Substitutions in an antibody Fv against leucyl/phenylalanyl-tRNA--protein transferase

The target is leucyl/phenylalanyl-tRNA--protein transferase (aat) from Deinococcus radiodurans.

Target sequence (residues cited without a prefix): MLAHMPAARTFLQHPDPLTREIAEGYAGGSFLMDNGDGLRWYGVPGRALVPLTEDAGLHVARRMRRELKHFRPSVDLAFDEVIAGCRGHLPGSPERDGEWISDELVEIYQHLHTTGLAHSFEVWQGDELAGGVLGLALGGAFIAESKFHRLTNGSKAALIHLAEHLDRQGFALLDAQIQNPHLATLGVYEVTDKEYRRLLRRALALDVEL

Starting template (heavy chain H: and light chain L:, each numbered sequentially): VH: QVQLQESGPGLVKPSQTLSLTCSFSGFSLSTEGVGVGWIRQPSGKGLEWLAYIYWDDDKSYNPSLKSRLTISKDTSKNQVSLKITSVTAADTAVYFCARDLEYDFRGWPYFDYWGQGTLVTVSS VL: DIQMTQSTSSLSASVGDRVTITCRASQGISNYLSWYQQKPGKAVKLLIYKASKLQSGVPSRFSGSGSGTDYTLTISSLQQEDFATYFCQQYYKYPWTFGQGTKLEIK

Structure prediction before any mutation:
Amino acid sequence: MLAHMPAARTFLQHPDPLTREIAEGYAGGSFLMDNGDGLRWYGVPGRALVPLTEDAGLHVARRMRRELKHFRPSVDLAFDEVIAGCRGHLPGSPERDGEWISDELVEIYQHLHTTGLAHSFEVWQGDELAGGVLGLALGGAFIAESKFHRLTNGSKAALIHLAEHLDRQGFALLDAQIQNPHLATLGVYEVTDKEYRRLLRRALALDVEL
Amino acid sequence: QVQLQESGPGLVKPSQTLSLTCSFSGFSLSTEGVGVGWIRQPSGKGLEWLAYIYWDDDKSYNPSLKSRLTISKDTSKNQVSLKITSVTAADTAVYFCARDLEYDFRGWPYFDYWGQGTLVTVSS
Amino acid sequence: DIQMTQSTSSLSASVGDRVTITCRASQGISNYLSWYQQKPGKAVKLLIYKASKLQSGVPSRFSGSGSGTDYTLTISSLQQEDFATYFCQQYYKYPWTFGQGTKLEIK
Repeated sequence: MLAHMPAARTFLQHPDPLTREIAEGYAGGSFLMDNGDGLRWYGVPGRALVPLTEDAGLHVARRMRRELKHFRPSVDLAFDEVIAGCRGHLPGSPERDGEWISDELVEIYQHLHTTGLAHSFEVWQGDELAGGVLGLALGGAFIAESKFHRLTNGSKAALIHLAEHLDRQGFALLDAQIQNPHLATLGVYEVTDKEYRRLLRRALALDVEL
Repeated sequence: QVQLQESGPGLVKPSQTLSLTCSFSGFSLSTEGVGVGWIRQPSGKGLEWLAYIYWDDDKSYNPSLKSRLTISKDTSKNQVSLKITSVTAADTAVYFCARDLEYDFRGWPYFDYWGQGTLVTVSS
Repeated sequence: DIQMTQSTSSLSASVGDRVTITCRASQGISNYLSWYQQKPGKAVKLLIYKASKLQSGVPSRFSGSGSGTDYTLTISSLQQEDFATYFCQQYYKYPWTFGQGTKLEIK
């Protein structure tokens, strides 16, 4: 009887072999990509983490905070559209040369959505899907796989709203994998792979829901 | 068709302020994920990044030069400007602007289009 | 910071030759590496991104390979217009850093 299991253990012991395999890889600190030579597991020596709050280092400019009010967040309302957006396949989204989300990886994300590991986080303006984040929720860790916008600031708004939502839900970790200069301006910081694995183990022990 | 072009003074005296402008077409700096950066190359040496500015007016500066650099944009004119104060002979270089795209968490080529460069000589 | 080293500063070859230019990172960069072509007075041109992916409009004689710390740009049959300086850039870990360049001279 599995009464009161942390959500991470639910996936690590999941009866579906694919869900179990993917959860094990992410719990070990790896992530999936298809850079044109098939699906492979990747790691980085400096893992990019998003602070969940301004007190923890998340930088939200006053102008952006005003604009956030125009973006309404949601969870799992438009999963297939968020994947399509992350591939550059939605009207209004930029084309993405060198797309790492292959058709095989789409099928994996769709499968993981049915088993509860993969999720979409959306932001809307009126009835318009403005942007979103595709990710995995594993215990108190959210691994943000990709993001997109259809409307200006939709991707940035989705990330900020996601951080605030995760904080409210008691998550410990929002993982963006690879740092870049724009993420750095938002307060995204790197930790060593060793420190990431330590933080991840603690986050995986949390019993929280997205 | 994406194009960028730098303009600058050619010659600047030591201690003065160097002002550079990047004019571009084929894209807008109002589009999310879009940034423009400045990179320089002293004669016979490697490239050195200076500053980036993004669509949301967030800025990043090379820490070794930050106190002397100011980057700004005029989205309506499709222009990005860089100022470098208190120049010395060490600031003699070819200055490039280039487009930077930040769509995702998993990396994208940061400099897919560059200008031709503009030579700036600092000489008394 | 990640140091990018191109051990050869200058290289001579003839039209038709196969040319290989190398770039070494001070730590693994997981294929987050671009190659650029630089000619005097011309816009710098992106050739290869993610170590091996050919940018749109770049001739198929250019290719990239490598992994970990060691990367190569290959020109399979050198053409007259390929006389240029070639440099690599890592975009794996901020701050971004560049190789110092390899000047390709055609005999």

All structures and binding effects here come from computation, not measurement.

1. Does H:P109Y + H:Y110K damage binding to the target? Prediction: It doesn't; binding is stable. In CDR-H3, H:Y110 lies against target N180, while H:P109 has no lasting contact. Afterwards, the new tyrosine at H:109 takes over N180 and the lysine only grazes target D97. One ring appears to stand in for the other. The template is unchanged.

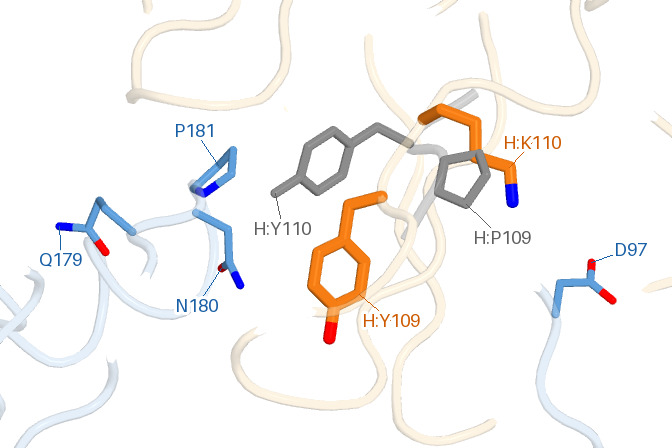
H:P109Y + H:Y110K near target D97 and N180, with old side chains gray, new ones orange and target residues blue. Only one of the repeated predictions is pictured each time, with dashes for its possible hydrogen bonds; some don't hold up in repeat predictions, and the text doesn't count them.

2. What does H:D58E do to the interaction? Prediction: It tightens it greatly. This CDR-H2 aspartate forms a salt bridge with target K156 and a hydrogen bond with T185. Glutamate keeps the bridge and still rests against T185, but hydrogen-bonds to target H59 instead. Its extra methylene probably lets the carboxylate reach the histidine without leaving the lysine. H:D58E enters the template.

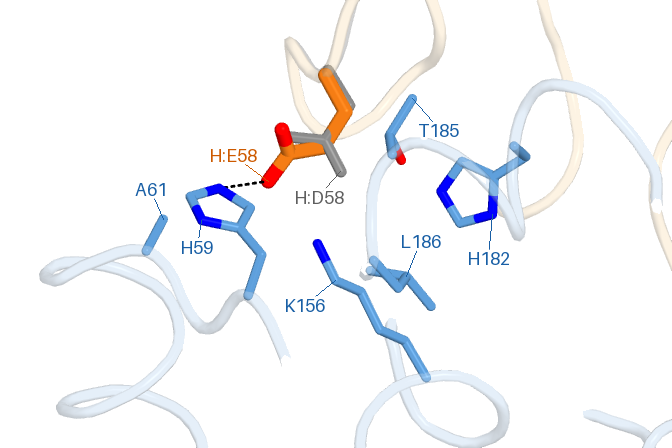
H:D58E beside target H59, K156 and T185.

3. Should I expect H:E58D + H:P109Y to boost binding? Prediction: No, expect a decline. The shorter acid recovers its hydrogen bond to target T185 but loses H59, while H:Y109 adds packing against target N180. Given trial 2, the reversion is the likely cause, and the added ring does not make up for it. Neither substitution is kept.

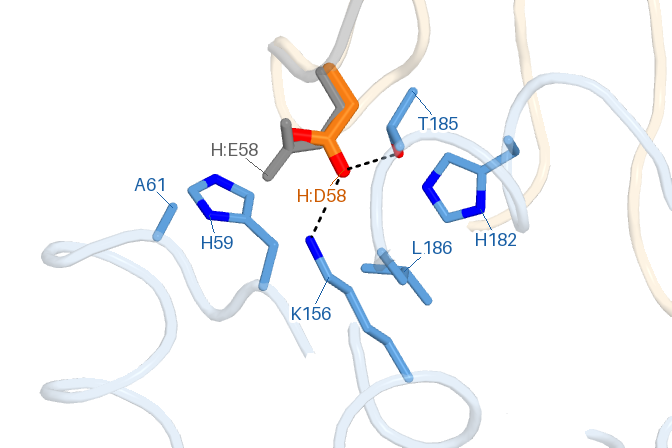
H:E58D beside target H59, K156 and T185.

4. Gain, loss or no change from H:W108I + L:Y94A? Prediction: Loss. The CDR-H3 tryptophan lies along the target loop from D97 to W100, whereas isoleucine merely brushes I178. In CDR-L3, alanine gives up the tyrosine's contacts with target Q179 and P181. Both smaller side chains seem to leave surface uncovered, though their separate costs are unknown. The template stands.

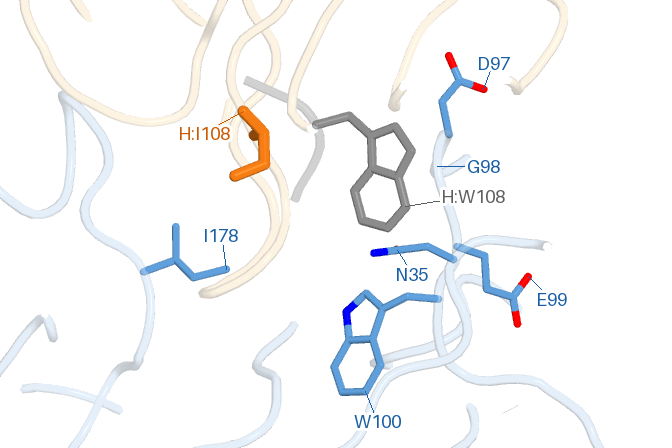
H:W108I with target D97 to W100 and I178.

5. Is H:F105K + L:W96L favourable or unfavourable for binding? Prediction: Strongly unfavourable. H:F105 of CDR-H3 fills a largely hydrophobic pocket that includes target V133, A144, L159, A176 and L183, and L:W96 of CDR-L3 meets target P181. The variant cannot be placed reliably, so its contacts are unknown. Burying a charge in that pocket is plausibly costly, but losing the tryptophan may matter too. The pair is dropped.

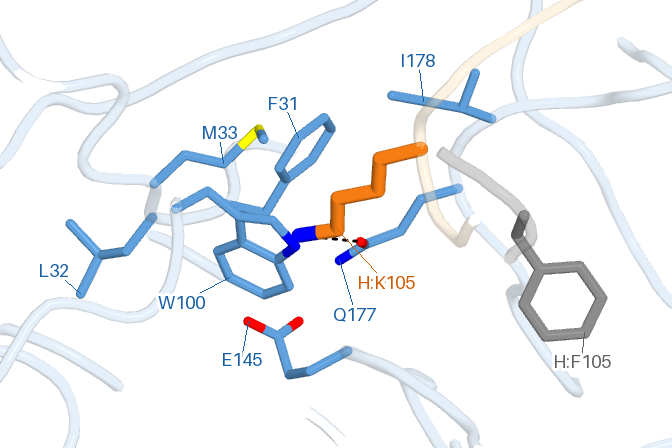
H:F105K, with the old binder laid onto the new pose, near target F31, M33, W100 and E145.

6. Does H:Y110E + L:S30T damage binding? Prediction: It doesn't; binding improves slightly. H:Y110 hydrogen-bonds to target D97 in the current template, and the glutamate finds no regular partner. In CDR-L1, threonine settles against target Y42, which serine only skims. Elsewhere, L:Y49 picks up target D97 and L:W96 picks up N180. These contacts do not establish which substitution helps. Both join the template.

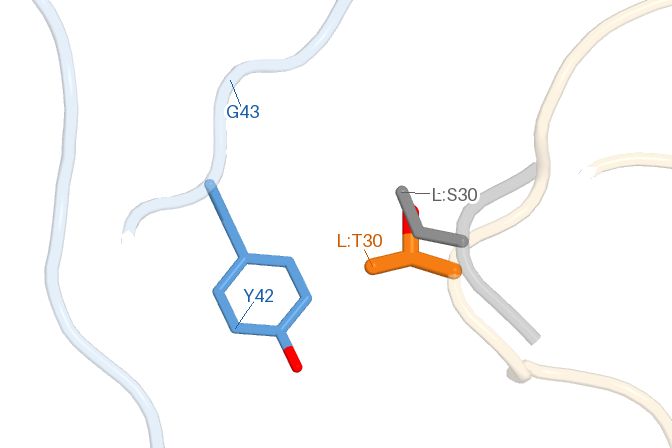
L:S30T beside target Y42 and G43.

7. What does H:E58D + H:S60R + L:T30S do to the interaction? Prediction: It loosens it greatly. Arginine in CDR-H2 lies across target P181, A184 and T185, a patch serine hardly reaches, and L:S30 retains target Y42. However, H:D58 loses target H59, and H:W55 and H:D56 stop packing against K156. Disruption around this lysine may outweigh the added surface. The template stays as it is.

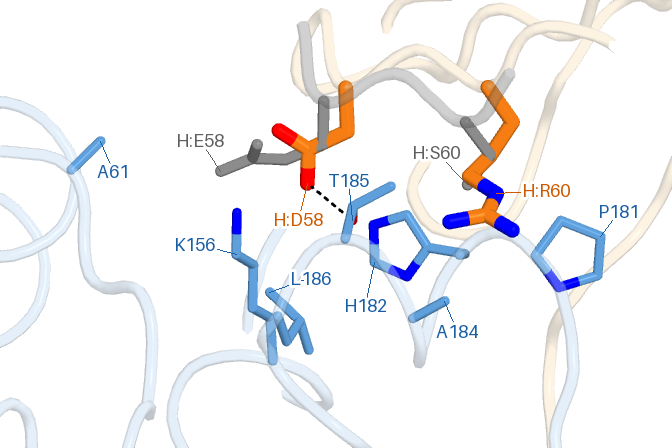
H:E58D + H:S60R near target K156, P181, A184 and T185.

8. Should I expect H:E58D + H:G107Y + L:T30S to boost binding? Prediction: No, expect a steep decline. The bond to target H59 disappears again, and L:S30 leaves Y42 for a glancing contact with G43. Neither glycine nor tyrosine at H:107 engages the target consistently, but nearby H:Y103 shifts from target P94 to R96, and H:W108 loses D97. Replacing glycine may distort CDR-H3, compounding the cost of the shorter acid. None of these is kept.

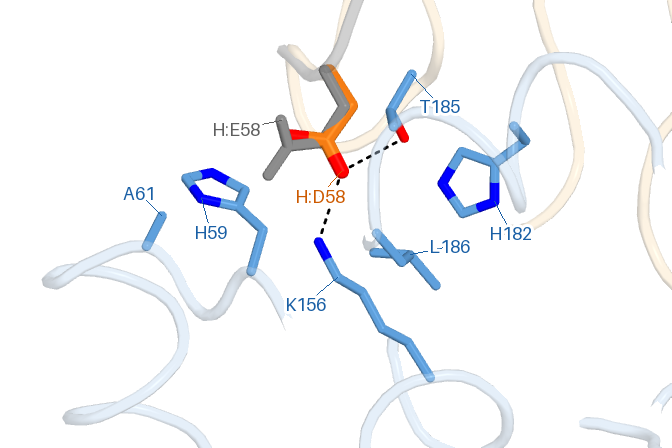
H:E58D with target H59, K156, H182 and T185.

9. Gain, loss or no change from L:T30S alone? Prediction: No change. Serine contacts target Y42 as threonine does. H:D104 loses contacts with target R96 and S146, while L:Y49 gains a hydrogen bond to the G98 backbone. Threonine's methyl group therefore looks dispensable, which points toward the heavy-chain substitutions in trials 7 and 8. The template retains L:T30.

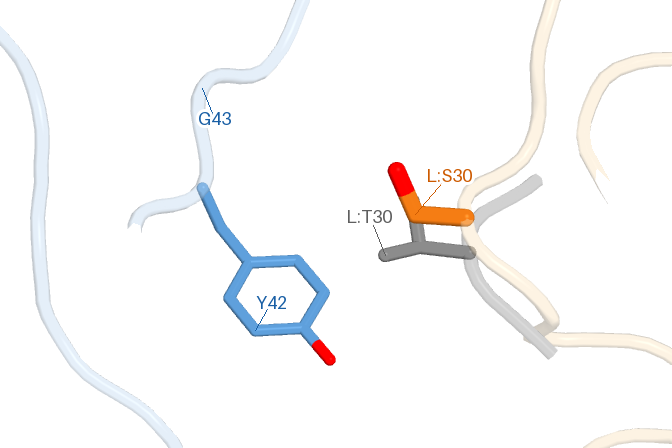
L:T30S beside target Y42 and G43.

10. Is L:Y94W + L:W96Y favourable or unfavourable for binding? Prediction: Neither; it looks neutral. Both CDR-L3 positions still meet target P181. L:W94 trades Q179 for A184, and L:Y96 trades packing against N180 for a hydrogen bond to the Q179 backbone. The surface around this proline seems to accept either arrangement of rings. The template is unchanged.

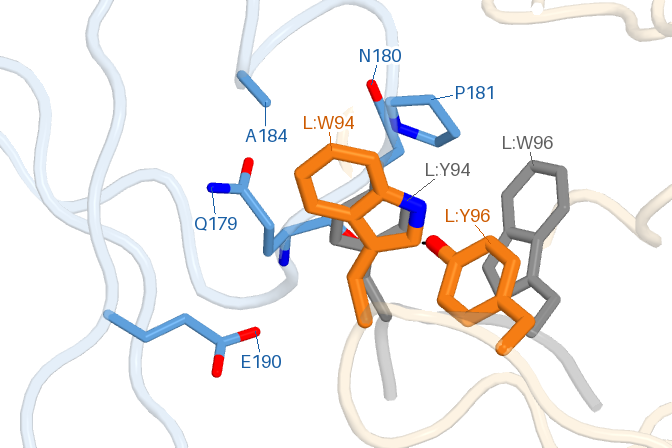
L:Y94W + L:W96Y around target Q179, N180, P181 and A184.

11. Does L:K50R + L:Y94W damage binding? Prediction: It doesn't; binding improves a little. Arginine in CDR-L2 hydrogen-bonds to target N35, as lysine does, and tryptophan covers the same Q179 and P181 as tyrosine. Elsewhere, H:D56 loses packing with target K156, and H:W108 with D97. A broader ring might fit more snugly, but the contacts do not explain the gain. Both substitutions enter the template.

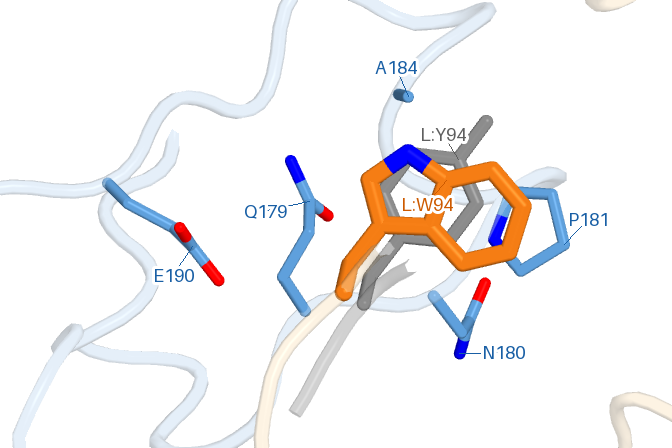
L:Y94W beside target Q179 and P181.

12. What does L:T30S do to the interaction in this updated template? Prediction: Nothing notable; the interaction holds. Either small hydroxyl side chain sits against target Y42, as in trial 9. New contacts from H:W108 to target E99 and from L:Q27 to P45 bring no evident advantage. L:T30 stays.

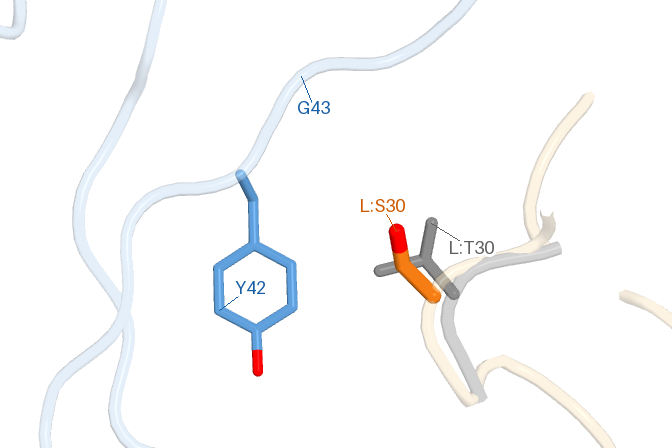
L:T30S with target Y42 and G43.

13. Should I expect H:W108Y to boost binding? Prediction: No, expect no change. Tryptophan now leans on target R96. Tyrosine lies against R96 and D97 and hydrogen-bonds to the backbone of E95, R96 and D97. Those bonds may simply replace bonds to water, so a richer network need not help. The template keeps H:W108.

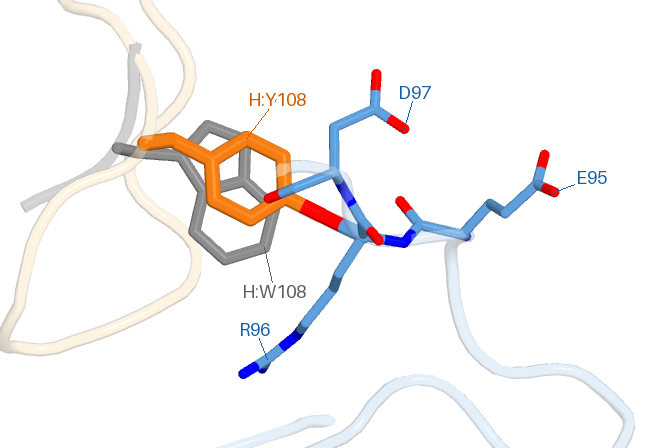
H:W108Y beside target E95, R96 and D97.

14. Gain, loss or no change from H:D56E + L:R50K? Prediction: No change. The longer CDR-H2 acid preserves the salt bridge to target K156 and the hydrogen bond to H182, adding packing against K156. L:K50 keeps the bond to target N35 and also reaches the G98 backbone. Unlike at H:58, lengthening this acid brings it no new partner, which may be why little changes. Neither substitution is kept.

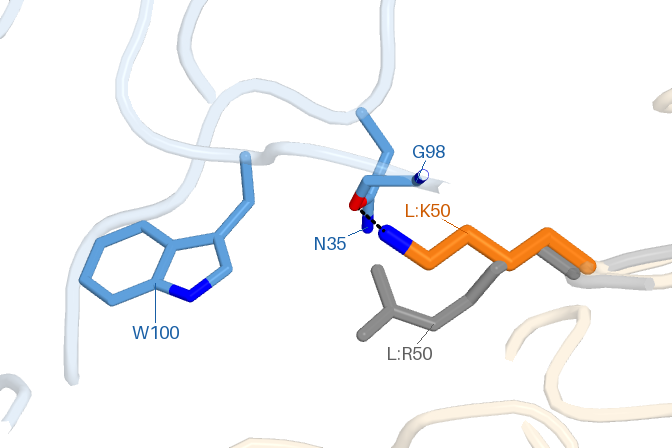
L:R50K near target N35, G98 and W100.

The best design overall carries H:D58E + H:Y110E + L:S30T + L:K50R + L:Y94W. It is predicted to bind far better than the starting design, and its interface is modelled with confidence.

Final sequence: VH: QVQLQESGPGLVKPSQTLSLTCSFSGFSLSTEGVGVGWIRQPSGKGLEWLAYIYWDDEKSYNPSLKSRLTISKDTSKNQVSLKITSVTAADTAVYFCARDLEYDFRGWPEFDYWGQGTLVTVSS VL: DIQMTQSTSSLSASVGDRVTITCRASQGITNYLSWYQQKPGKAVKLLIYRASKLQSGVPSRFSGSGSGTDYTLTISSLQQEDFATYFCQQYYKWPWTFGQGTKLEIK

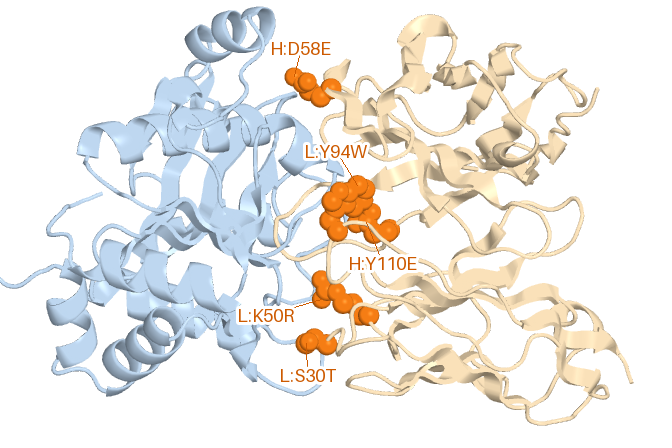
The final complex, with the target pale blue, the binder pale orange and side chains that differ from the start as orange spheres.

What does this target want from a binder? Most clearly, the predictions favour glutamate at H:58, long enough to engage both target K156 and H59. Beside it, H:D56 also pairs with K156, and either acid appears acceptable there.

In the models, CDR-H3 supplies the core: H:F105 occupies the hydrophobic pocket, H:R106 pairs with target E145, and H:D104 hydrogen-bonds to target W100 and S146. In CDR-H1, H:E32 bonds to the target backbone from N153 to K156. The last three are never varied, so their importance is inferred from structure alone.

The predictions also favour aromatic side chains at L:94 and L:96 around target P181, and tryptophan or tyrosine at H:108 by the target R96 loop. Arginine or lysine at L:50 suits target N35, serine or threonine serves at L:30, and H:110 need not be aromatic.

They argue against shortening H:E58 and, with less certainty because the substitutions come in combinations, against a charge at H:105, bulk at H:107, or smaller aliphatic residues in place of the rings at H:108, L:94 and L:96.